Side-chain swaps in a nanobody against a MarR-type protein

The target was an HTH marR-type domain-containing protein from Alphaproteobacteria.

Target sequence: MTERSLSDYLAYLVAQTHRKLHGDLERELQSEGVSVEQWRMLEVLSDRNGRSMGEIADLVLMNHPALTKMTDKMVARGLVHRAPDPQDQRRVLVYTTDRGKALFDRVRGHVEEQNSALEEHLGHKGSAALRKLLESVIEAGGEDRPIR

Starting nanobody, numbered sequentially along the chain: QVQLVESGGGLVQPGGSLRLSCAASGSGFSFRGMGWYRQAPGKQRELVAHINPYGSKRYADSVKGRFTISRDNAKNTVYLQMNSLKPEDTAVYYCNEAIYSSYSGSYYPGGGYGSWGQGTQVTVSS

A model of the two together, with the target as the first chain:
């Protein structure tokens, strides 16, 4: 047996933190019939610009097969649609609809309330410090690599 | 209404220097990673420099060592110092939020500023 328990590892604490925050938000959004990932898609499309499936997958933190299934469900609900890129007809982009924008706007308050409650729990200094540390970890190992 | 305003471009001889500025309006600048993009005629817009909210910087190979990105969070402004300019640097330069994905290593324009600005033309010609 090692001297360290599972909770001694930072990666495990981050995974637990994700699980708590994601689960809490899932419960908040349940009454609106929207998953956290669906809300993220509506958010990144809320400026009415189209985005490719590859771009959306990275932004909403999903693999491509899962995103395809979710997008098909959202198309069936009339929340998003696919259309050719006006500047390159060979590309297909995903766009929000008026219904998708309205759902995003209705749900946004719940997400903002959860974020505010977390920031209040941590305090202003604690929230700022956490943001800085998370950004640092996310970018670790890439500081000298070129933009691709 | 335009939330990103680029300036500082111009005509310069090879080997010359220019300093670009980007004024961002609205809230959220201090939390956002920002980038400078460029678009030459007939080519796709490409990210050439990125700075995260806390000053960590990254560059495309084509400009590394010649360009320096910086930011002033009090003024909601991002800068690009361009030295040793080459004809290949000729393009319209734009700023925007650039969201990093640690999964792919790619950067994506954020939607927080709405549309792109008009950009600022840089022309390097003998």
């Amino acid at each position: 047996m090692t001297e360290r328990s599972l909770s001694d590892y930072l990666a495990y604490l981050v995974a637990q933190t994700h699980r708590k925050l994601h689960g809490d938000l899932e419960r908040e959004l349940q009454s609106e019939g929207v998953s956290v990932e669906q809300w993220r898609m509506l958010e990144v499309l809320s400026d009415r610009n189209g985005r490719s499936m590859g771009e959306i997958a990275d932004l909403v933190l999903m693999n491509h097969p899962a995103l395809t299934k979710m997008t098909d469900k959202m198309v069936a609900r009339g929340l998003v649609h696919r259309a050719p890129d006006p500047q390159d007809q060979r590309r297909v982009l995903v766009y929000t609809t008026d219904r998708g924008k309205a759902l995003f706007d209705r749900v946004r308050g719940h997400v903002e309330e959860q974020n505010s409650a977390l920031e209040e729990h941590l305090g202003h200094k604690g929230s700022a410090a956490l943001r800085k540390l998370l950004e640092s970890v996310i970018e670790a190992g890439g500081e000298d690599r070129p933009i691709r | 209404q335009v939330q990103l305003v680029e300036s500082g471009g111009g005509l310069v001889q090879p080997g010359g220097s220019l300093r670009l500025s980007c004024a961002a309006s609205g809230s959220g600048f201090s939390f956002r990673g920002m980038g400078w993009y460029r678009q030459a005629p007939g080519k796709q817009r490409e990210l050439v420099a990125h700075i995260n909210p806390y000053g960590s910087k990254r560059y495309a190979d084509s400009v590394k060592g010649r360009f320096t990105i910086s930011r002033d969070n009090a003024k909601n402004t991002v800068y690009l110092q361009m030295n040793s300019l080459k004809p290949e640097d000729t393009a319209v330069y734009y700023c925007n939020e650039a969201i990093y994905s640690s999964y792919s290593g790619s950067y994506y324009p954020g939607g927080g500023y709405g549309s792109w600005g008009q950009g600022t033309q840089v022309t390097v010609s003998s």

All structures and binding effects described here were predicted by computation, and none was measured in an experiment.

The first design carried Y54V in the binder's CDR2, and its predicted effect was neutral. The tyrosine had rested against the target's R131, K132 and E135, and the smaller valine kept K132 and E135 while losing R131. The aromatic ring therefore seemed dispensable in this setting, but removing it brought no gain, and the starting sequence remained the best design so far.

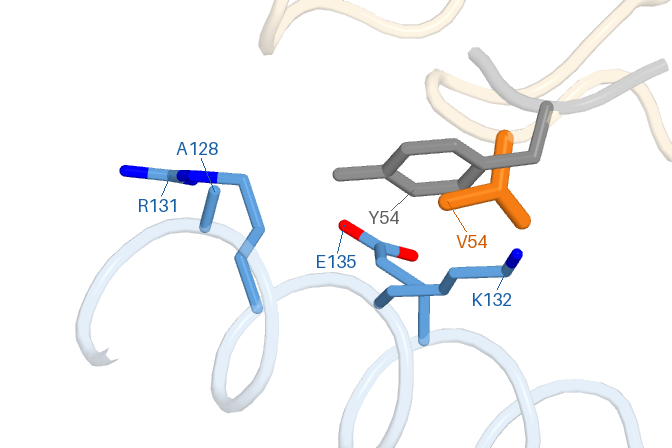
Y54V beside target residues A128, R131, K132 and E135, with the old side chain in gray, the new one in orange and the target's residues in blue. Throughout, dashed lines are the polar contacts of just the one model drawn; the description keeps to bonds found in a majority of the models.

With S101Q in CDR3, the binder underperformed the starting sequence in silico by a wide margin. The serine had touched the target's D58, whereas the glutamine version could not be placed reliably on the target. Glutamine is longer and more flexible, and may have been hard to accommodate there, though no dependable contacts were available to test that idea.

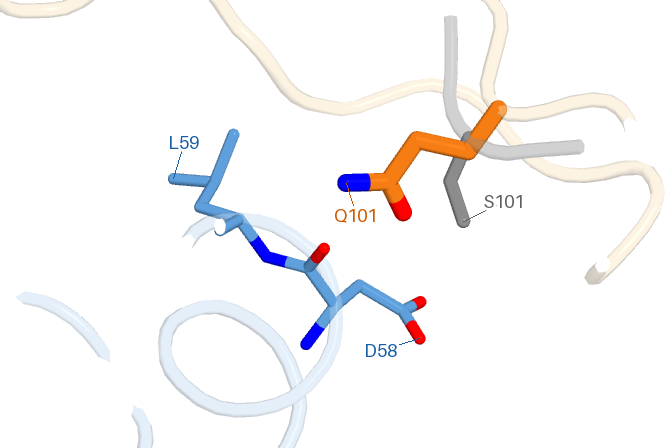
S101Q laid onto the earlier design's pose, near target residues D58 and L59.

A different swap at the same position, S101I, had a positive predicted effect. Isoleucine kept the contact with the target's D58. Nearby, the binder's Y103 gained a hydrogen bond to the backbone of D58 and a contact with the target's L61, while the binder's Y100 lost touch with the target's I138. A compact, branched side chain may have offered more nonpolar surface and helped settle the loop. This became the best design so far, and I101 was carried forward.

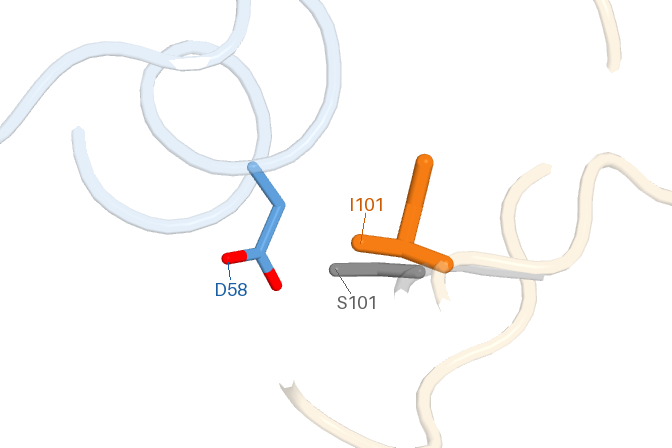
S101I next to the target's D58.

Y107K, also in CDR3, strongly underperformed the S101I design in silico. The tyrosine had lain against I147 near the target's C terminus, and with lysine the complex had no trustworthy arrangement. A flat ring can cover a hydrophobic side chain in a way that a flexible, charged one does poorly, which probably accounted for the loss. Y107 was kept.

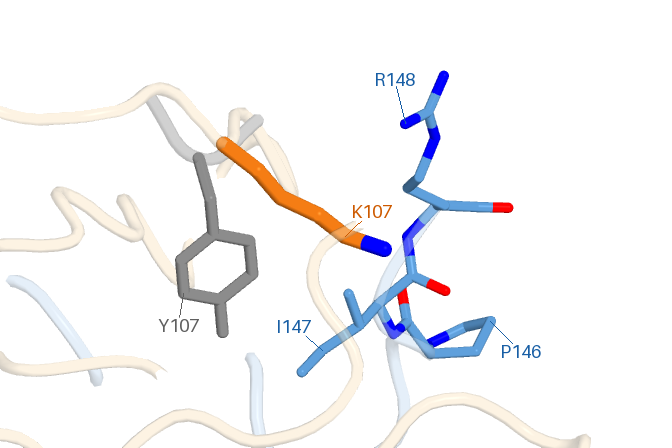
Y107K laid onto the earlier design's pose, with target residues P146, I147 and R148.

For I101W, the predicted effect was strongly negative. Isoleucine had sat against the target's D58, but the tryptophan design yielded no reliable binding geometry. Taken with serine and glutamine, this suggested that position 101 suited short or compact side chains, and that extra hydrophobic bulk was not useful in itself. I101 stayed.

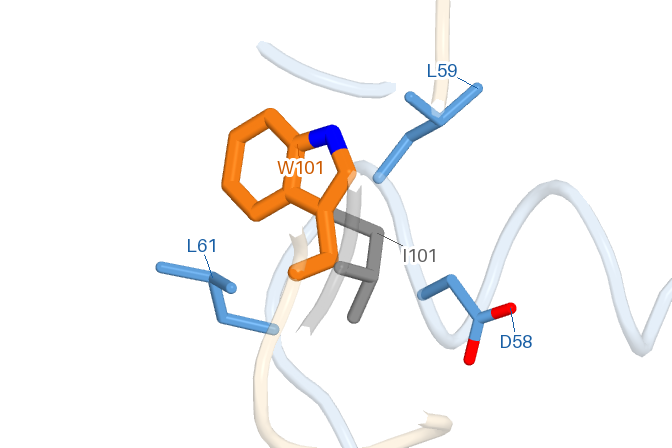
I101W with target residues D58, L59 and L61.

The next design added G111T in CDR3 and outperformed the best design so far in silico. Glycine had only grazed the target's E43, V44, S46, D47 and R51. Threonine formed a hydrogen bond to E43 and nestled against V44 and D47, plausibly because it combines a hydroxyl that suits a carboxylate with a small nonpolar surface.

Other contacts shifted too. The binder's R58 gained a hydrogen bond to the backbone of the target's E143 and stopped leaning on G142, and the binder's Y103 gave up its recently acquired contacts with the target's D58 and L61. The design with both S101I and G111T became the best design so far.

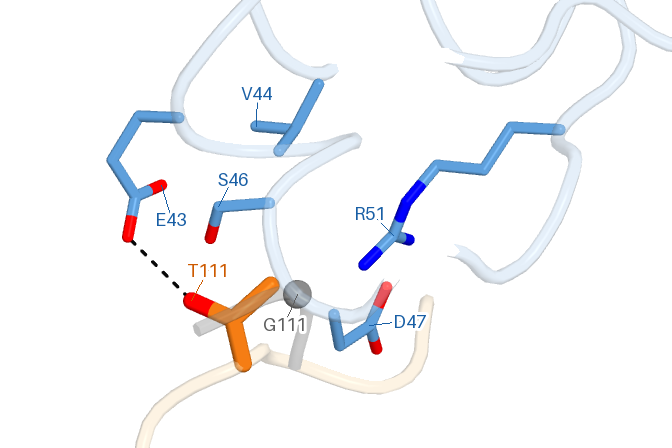
G111T among target residues E43, V44, S46, D47 and R51.

Back in CDR2, Y54I had a negative predicted effect. The tyrosine now touched the target's K132 and E135, and isoleucine kept K132 but traded E135 for S136. The binder's R58 gained a salt bridge to the target's E139, but the binder's N52 lost its hydrogen bond to that residue. In CDR3, I101 and S102 lost contacts with the target's L59 and I138, respectively. Since valine had been tolerated, albeit in the starting sequence, these wider shifts seemed a likelier cause than loss of the ring. Y54 was retained.

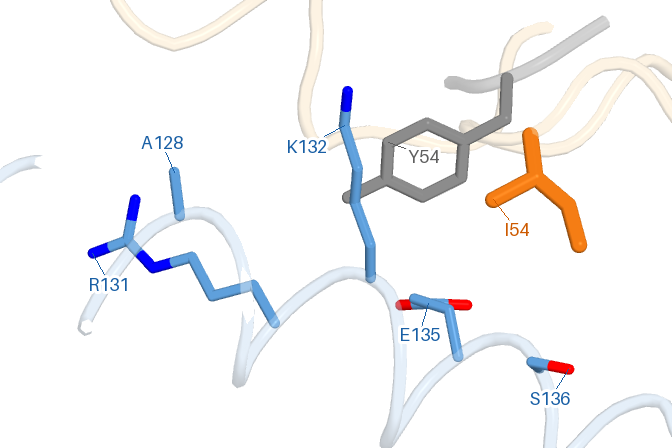
Y54I beside target residues A128, R131, K132, E135 and S136.

The T111S design performed about as well in silico as the best design so far. Like threonine, serine hydrogen-bonded to the target's E43 and touched V44 and D47. It also bonded to the backbone of E43, and the binder's Y54 regained contact with the target's R131. The tie suggested that a hydroxyl on a short side chain mattered more than threonine's methyl group. With no clear gain, T111 stayed.

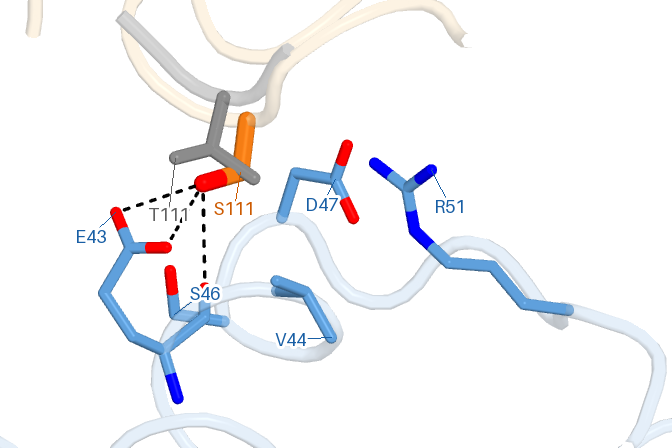
T111S among target residues E43, V44, S46, D47 and R51.

One position earlier in CDR3, the predicted effect of G110E was sharply negative. Glycine had made only glancing contact with the target's D47 and R51, and the glutamate design found no convincing placement. Although glutamate might in principle pair with R51, it also brought bulk and a negative charge near D47, and it may have disturbed a backbone shape that depended on glycine.

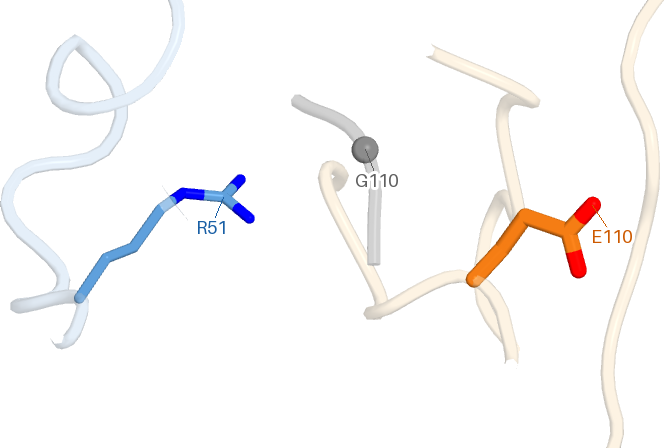
G110E laid onto the earlier design's pose, near the target's R51.

P109L likewise underperformed heavily in silico. The binder's proline had formed a hydrogen bond through its backbone to the target's R51, and with leucine the modelled complex became uncertain. Leucine has the same backbone carbonyl, so proline's contribution may have been to hold that group in position by stiffening CDR3.

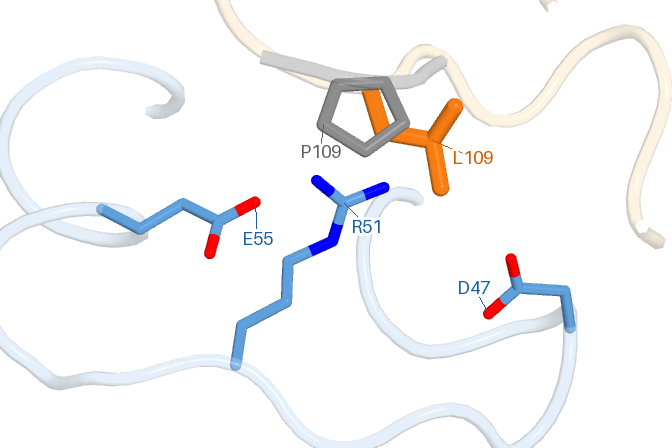
P109L laid onto the earlier design's pose, with target residues D47, R51 and E55.

The CDR3 swap S104L had a large negative predicted effect. Serine had donated a hydrogen bond to the target's D58, and the leucine design could not be docked with any certainty. Leucine has no hydroxyl and would put a larger, nonpolar group beside a carboxylate, either of which could have been costly.

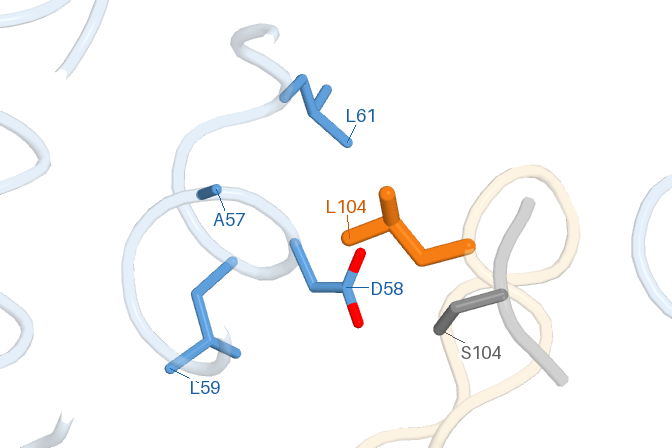
S104L laid onto the earlier design's pose, near target residues A57, D58, L59 and L61.

With T111P, the binder greatly underperformed the best design so far in silico. Threonine's hydrogen bond to the target's E43 and its contacts with V44 and D47 gave way to an unresolved interface. Proline cannot donate a hydrogen bond, and it restricts the backbone. Because glycine had supported a complex without any hydroxyl, that restriction probably contributed to the drop.

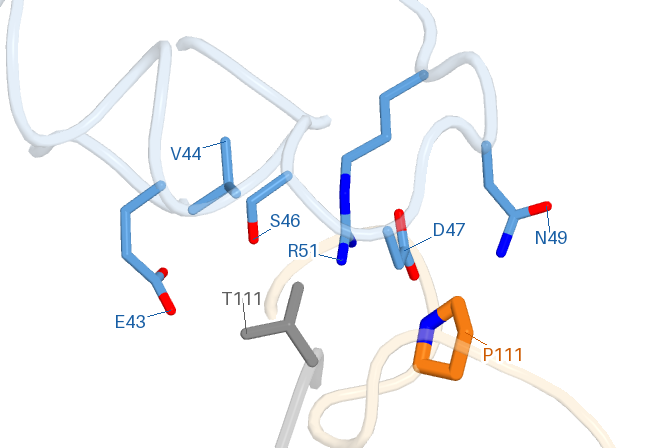
T111P laid onto the earlier design's pose, among target residues E43, V44, S46, D47, N49 and R51.

S102T added just a methyl group to CDR3, yet its predicted effect was strongly negative. Serine had rested against the target's I138, and threonine instead hydrogen-bonded to that residue's backbone. The binder's R58 regained contact with the target's G142 but lost its bond to the E143 backbone and its contact with I147. These modest changes did not explain so large a drop, and they showed that a new hydrogen bond need not improve a design.

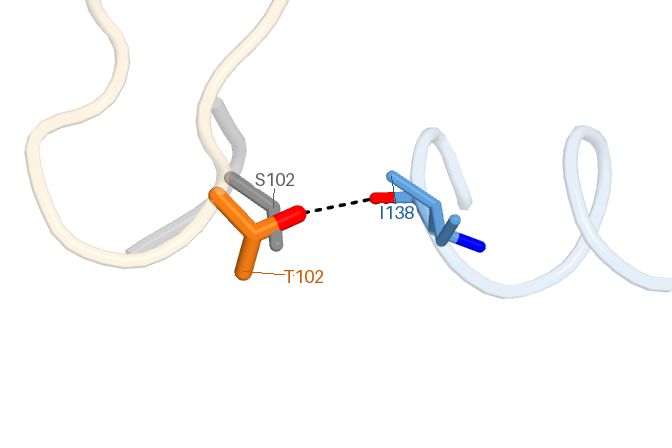
S102T next to the target's I138.

The design carrying Y100D in CDR3 underperformed severely in silico. In the best design so far, the tyrosine lay against the target's I138, E139 and R145 and hydrogen-bonded to R145. With aspartate, no dependable complex emerged. The swap removed a broad aromatic surface and introduced a negative charge near E139, which probably outweighed any attraction to R145.

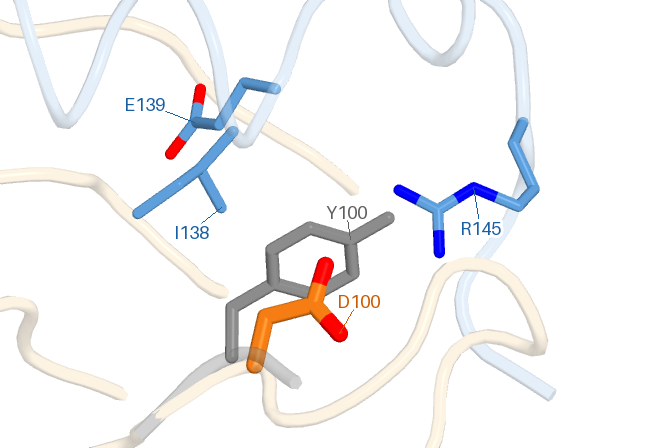
Y100D laid onto the earlier design's pose, with target residues I138, E139 and R145.

In CDR2, R58F produced a large negative predicted effect. The binder's arginine had hydrogen-bonded to the backbone of the target's G142 and E143 and touched E143 and I147, although it sat close to the like-charged R145. Phenylalanine touched E143, R145 and I147 but could not make those bonds, and the binder's Y59 also lost its backbone-to-backbone hydrogen bond with I147. Holding the target's tail by its backbone apparently mattered more than relieving charge repulsion.

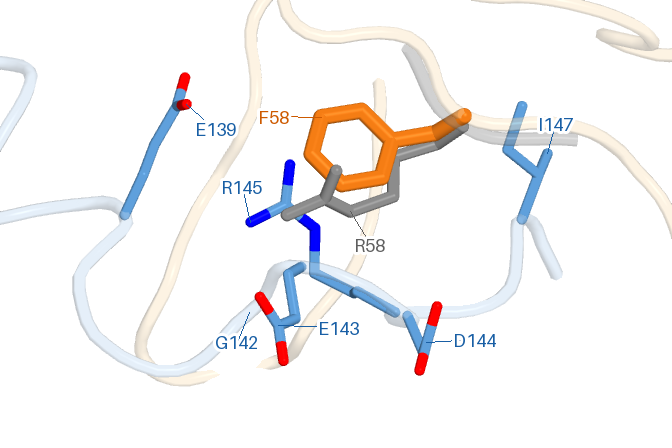
R58F with target residues E139, G142, E143, D144, R145 and I147.

T111Y fell far short of the best design so far in silico. Threonine had engaged the target's E43, V44 and D47, whereas the tyrosine design adopted a different pose, in which the new residue touched and hydrogen-bonded to the target's E120. Tyrosine also carries a hydroxyl, but at the end of a large ring that was presumably too bulky for the spot serine and threonine had occupied.

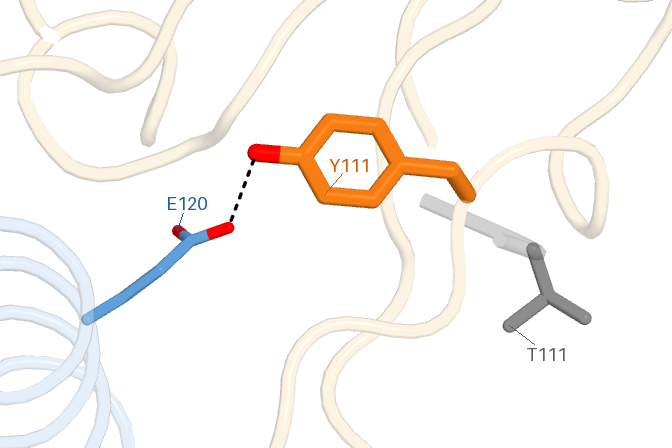
T111Y near the target's E120, with the old binder laid onto the new pose.

For G110D, the predicted effect was again strongly negative. Glycine's light contact with the target's D47 and R51 was replaced by a complex too uncertain to interpret. Shortening the acidic side chain from glutamate to aspartate thus did not help. Both results fitted either a need for glycine or an intolerance of negative charge, and could not separate the two.

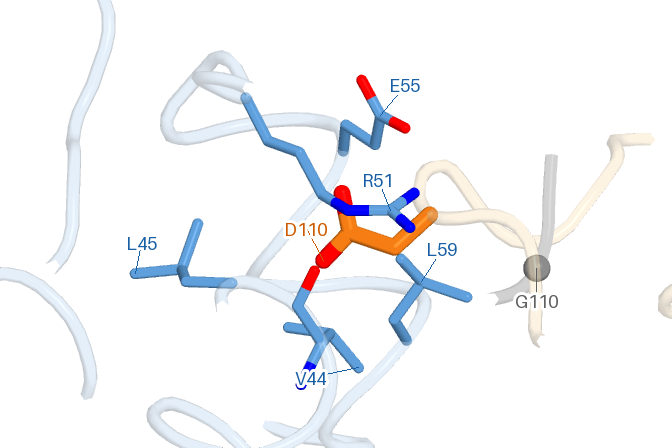
G110D laid onto the earlier design's pose, with target residues V44, L45, R51, E55 and L59.

The S104F design underperformed by a wide margin in silico. Phenylalanine could not reproduce serine's hydrogen bond to the target's D58, and the binder's placement was unreliable. As with leucine, the result pointed to a preference for a small polar residue at this position.

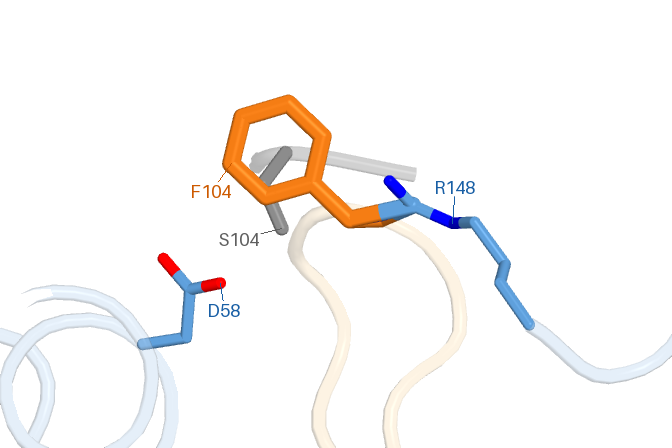
S104F with target residues D58 and R148.

The best design overall carried S101I and G111T. It outperformed the starting nanobody in silico, and its interface was predicted with confidence.

Final sequence: QVQLVESGGGLVQPGGSLRLSCAASGSGFSFRGMGWYRQAPGKQRELVAHINPYGSKRYADSVKGRFTISRDNAKNTVYLQMNSLKPEDTAVYYCNEAIYISYSGSYYPGTGYGSWGQGTQVTVSS

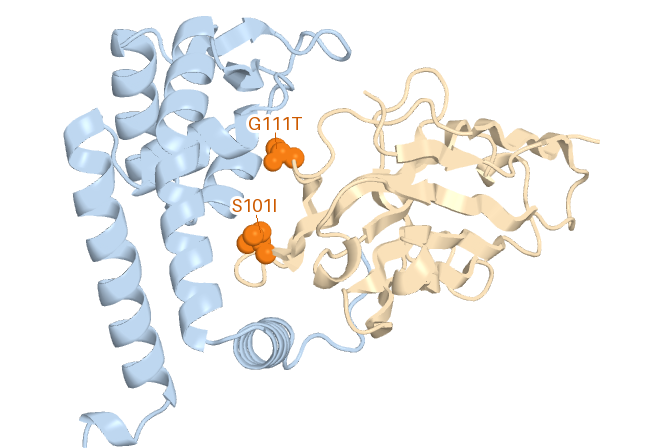
The whole final complex, with the target in pale blue, the binder in pale orange and the side chains that differ from the start as orange spheres.

Against this target, the predictions favored short hydroxyl-bearing side chains facing acidic residues: threonine or serine at binder position 111 for the target's E43, and serine at 104 for the target's D58. Position 101, beside the target's D58 and L59, did best with a compact, branched isoleucine. The binder's I99 and Y108 also met this helix, but were never varied.

Toward the target's C terminus, the predictions favored the binder's Y100 against I138, E139 and R145, its Y107 against I147, and its small S102 beside I138. They also favored arginine at binder position 58 for hydrogen bonds to the backbone of the target's tail, alongside the backbone pairing of the binder's Y59 with I147. Near the target's R51, the binder's P109 and G110 were best left in place, while position 54 tolerated valine in the starting sequence but fared worse with isoleucine later.

The changes to avoid, on these predictions, were long or bulky side chains at binder positions 101, 104 and 111, extra branching at 102, leucine at 109, proline at 111, acidic residues at 100 and 110, lysine at 107, and loss of the hydrogen-bonding arginine at 58.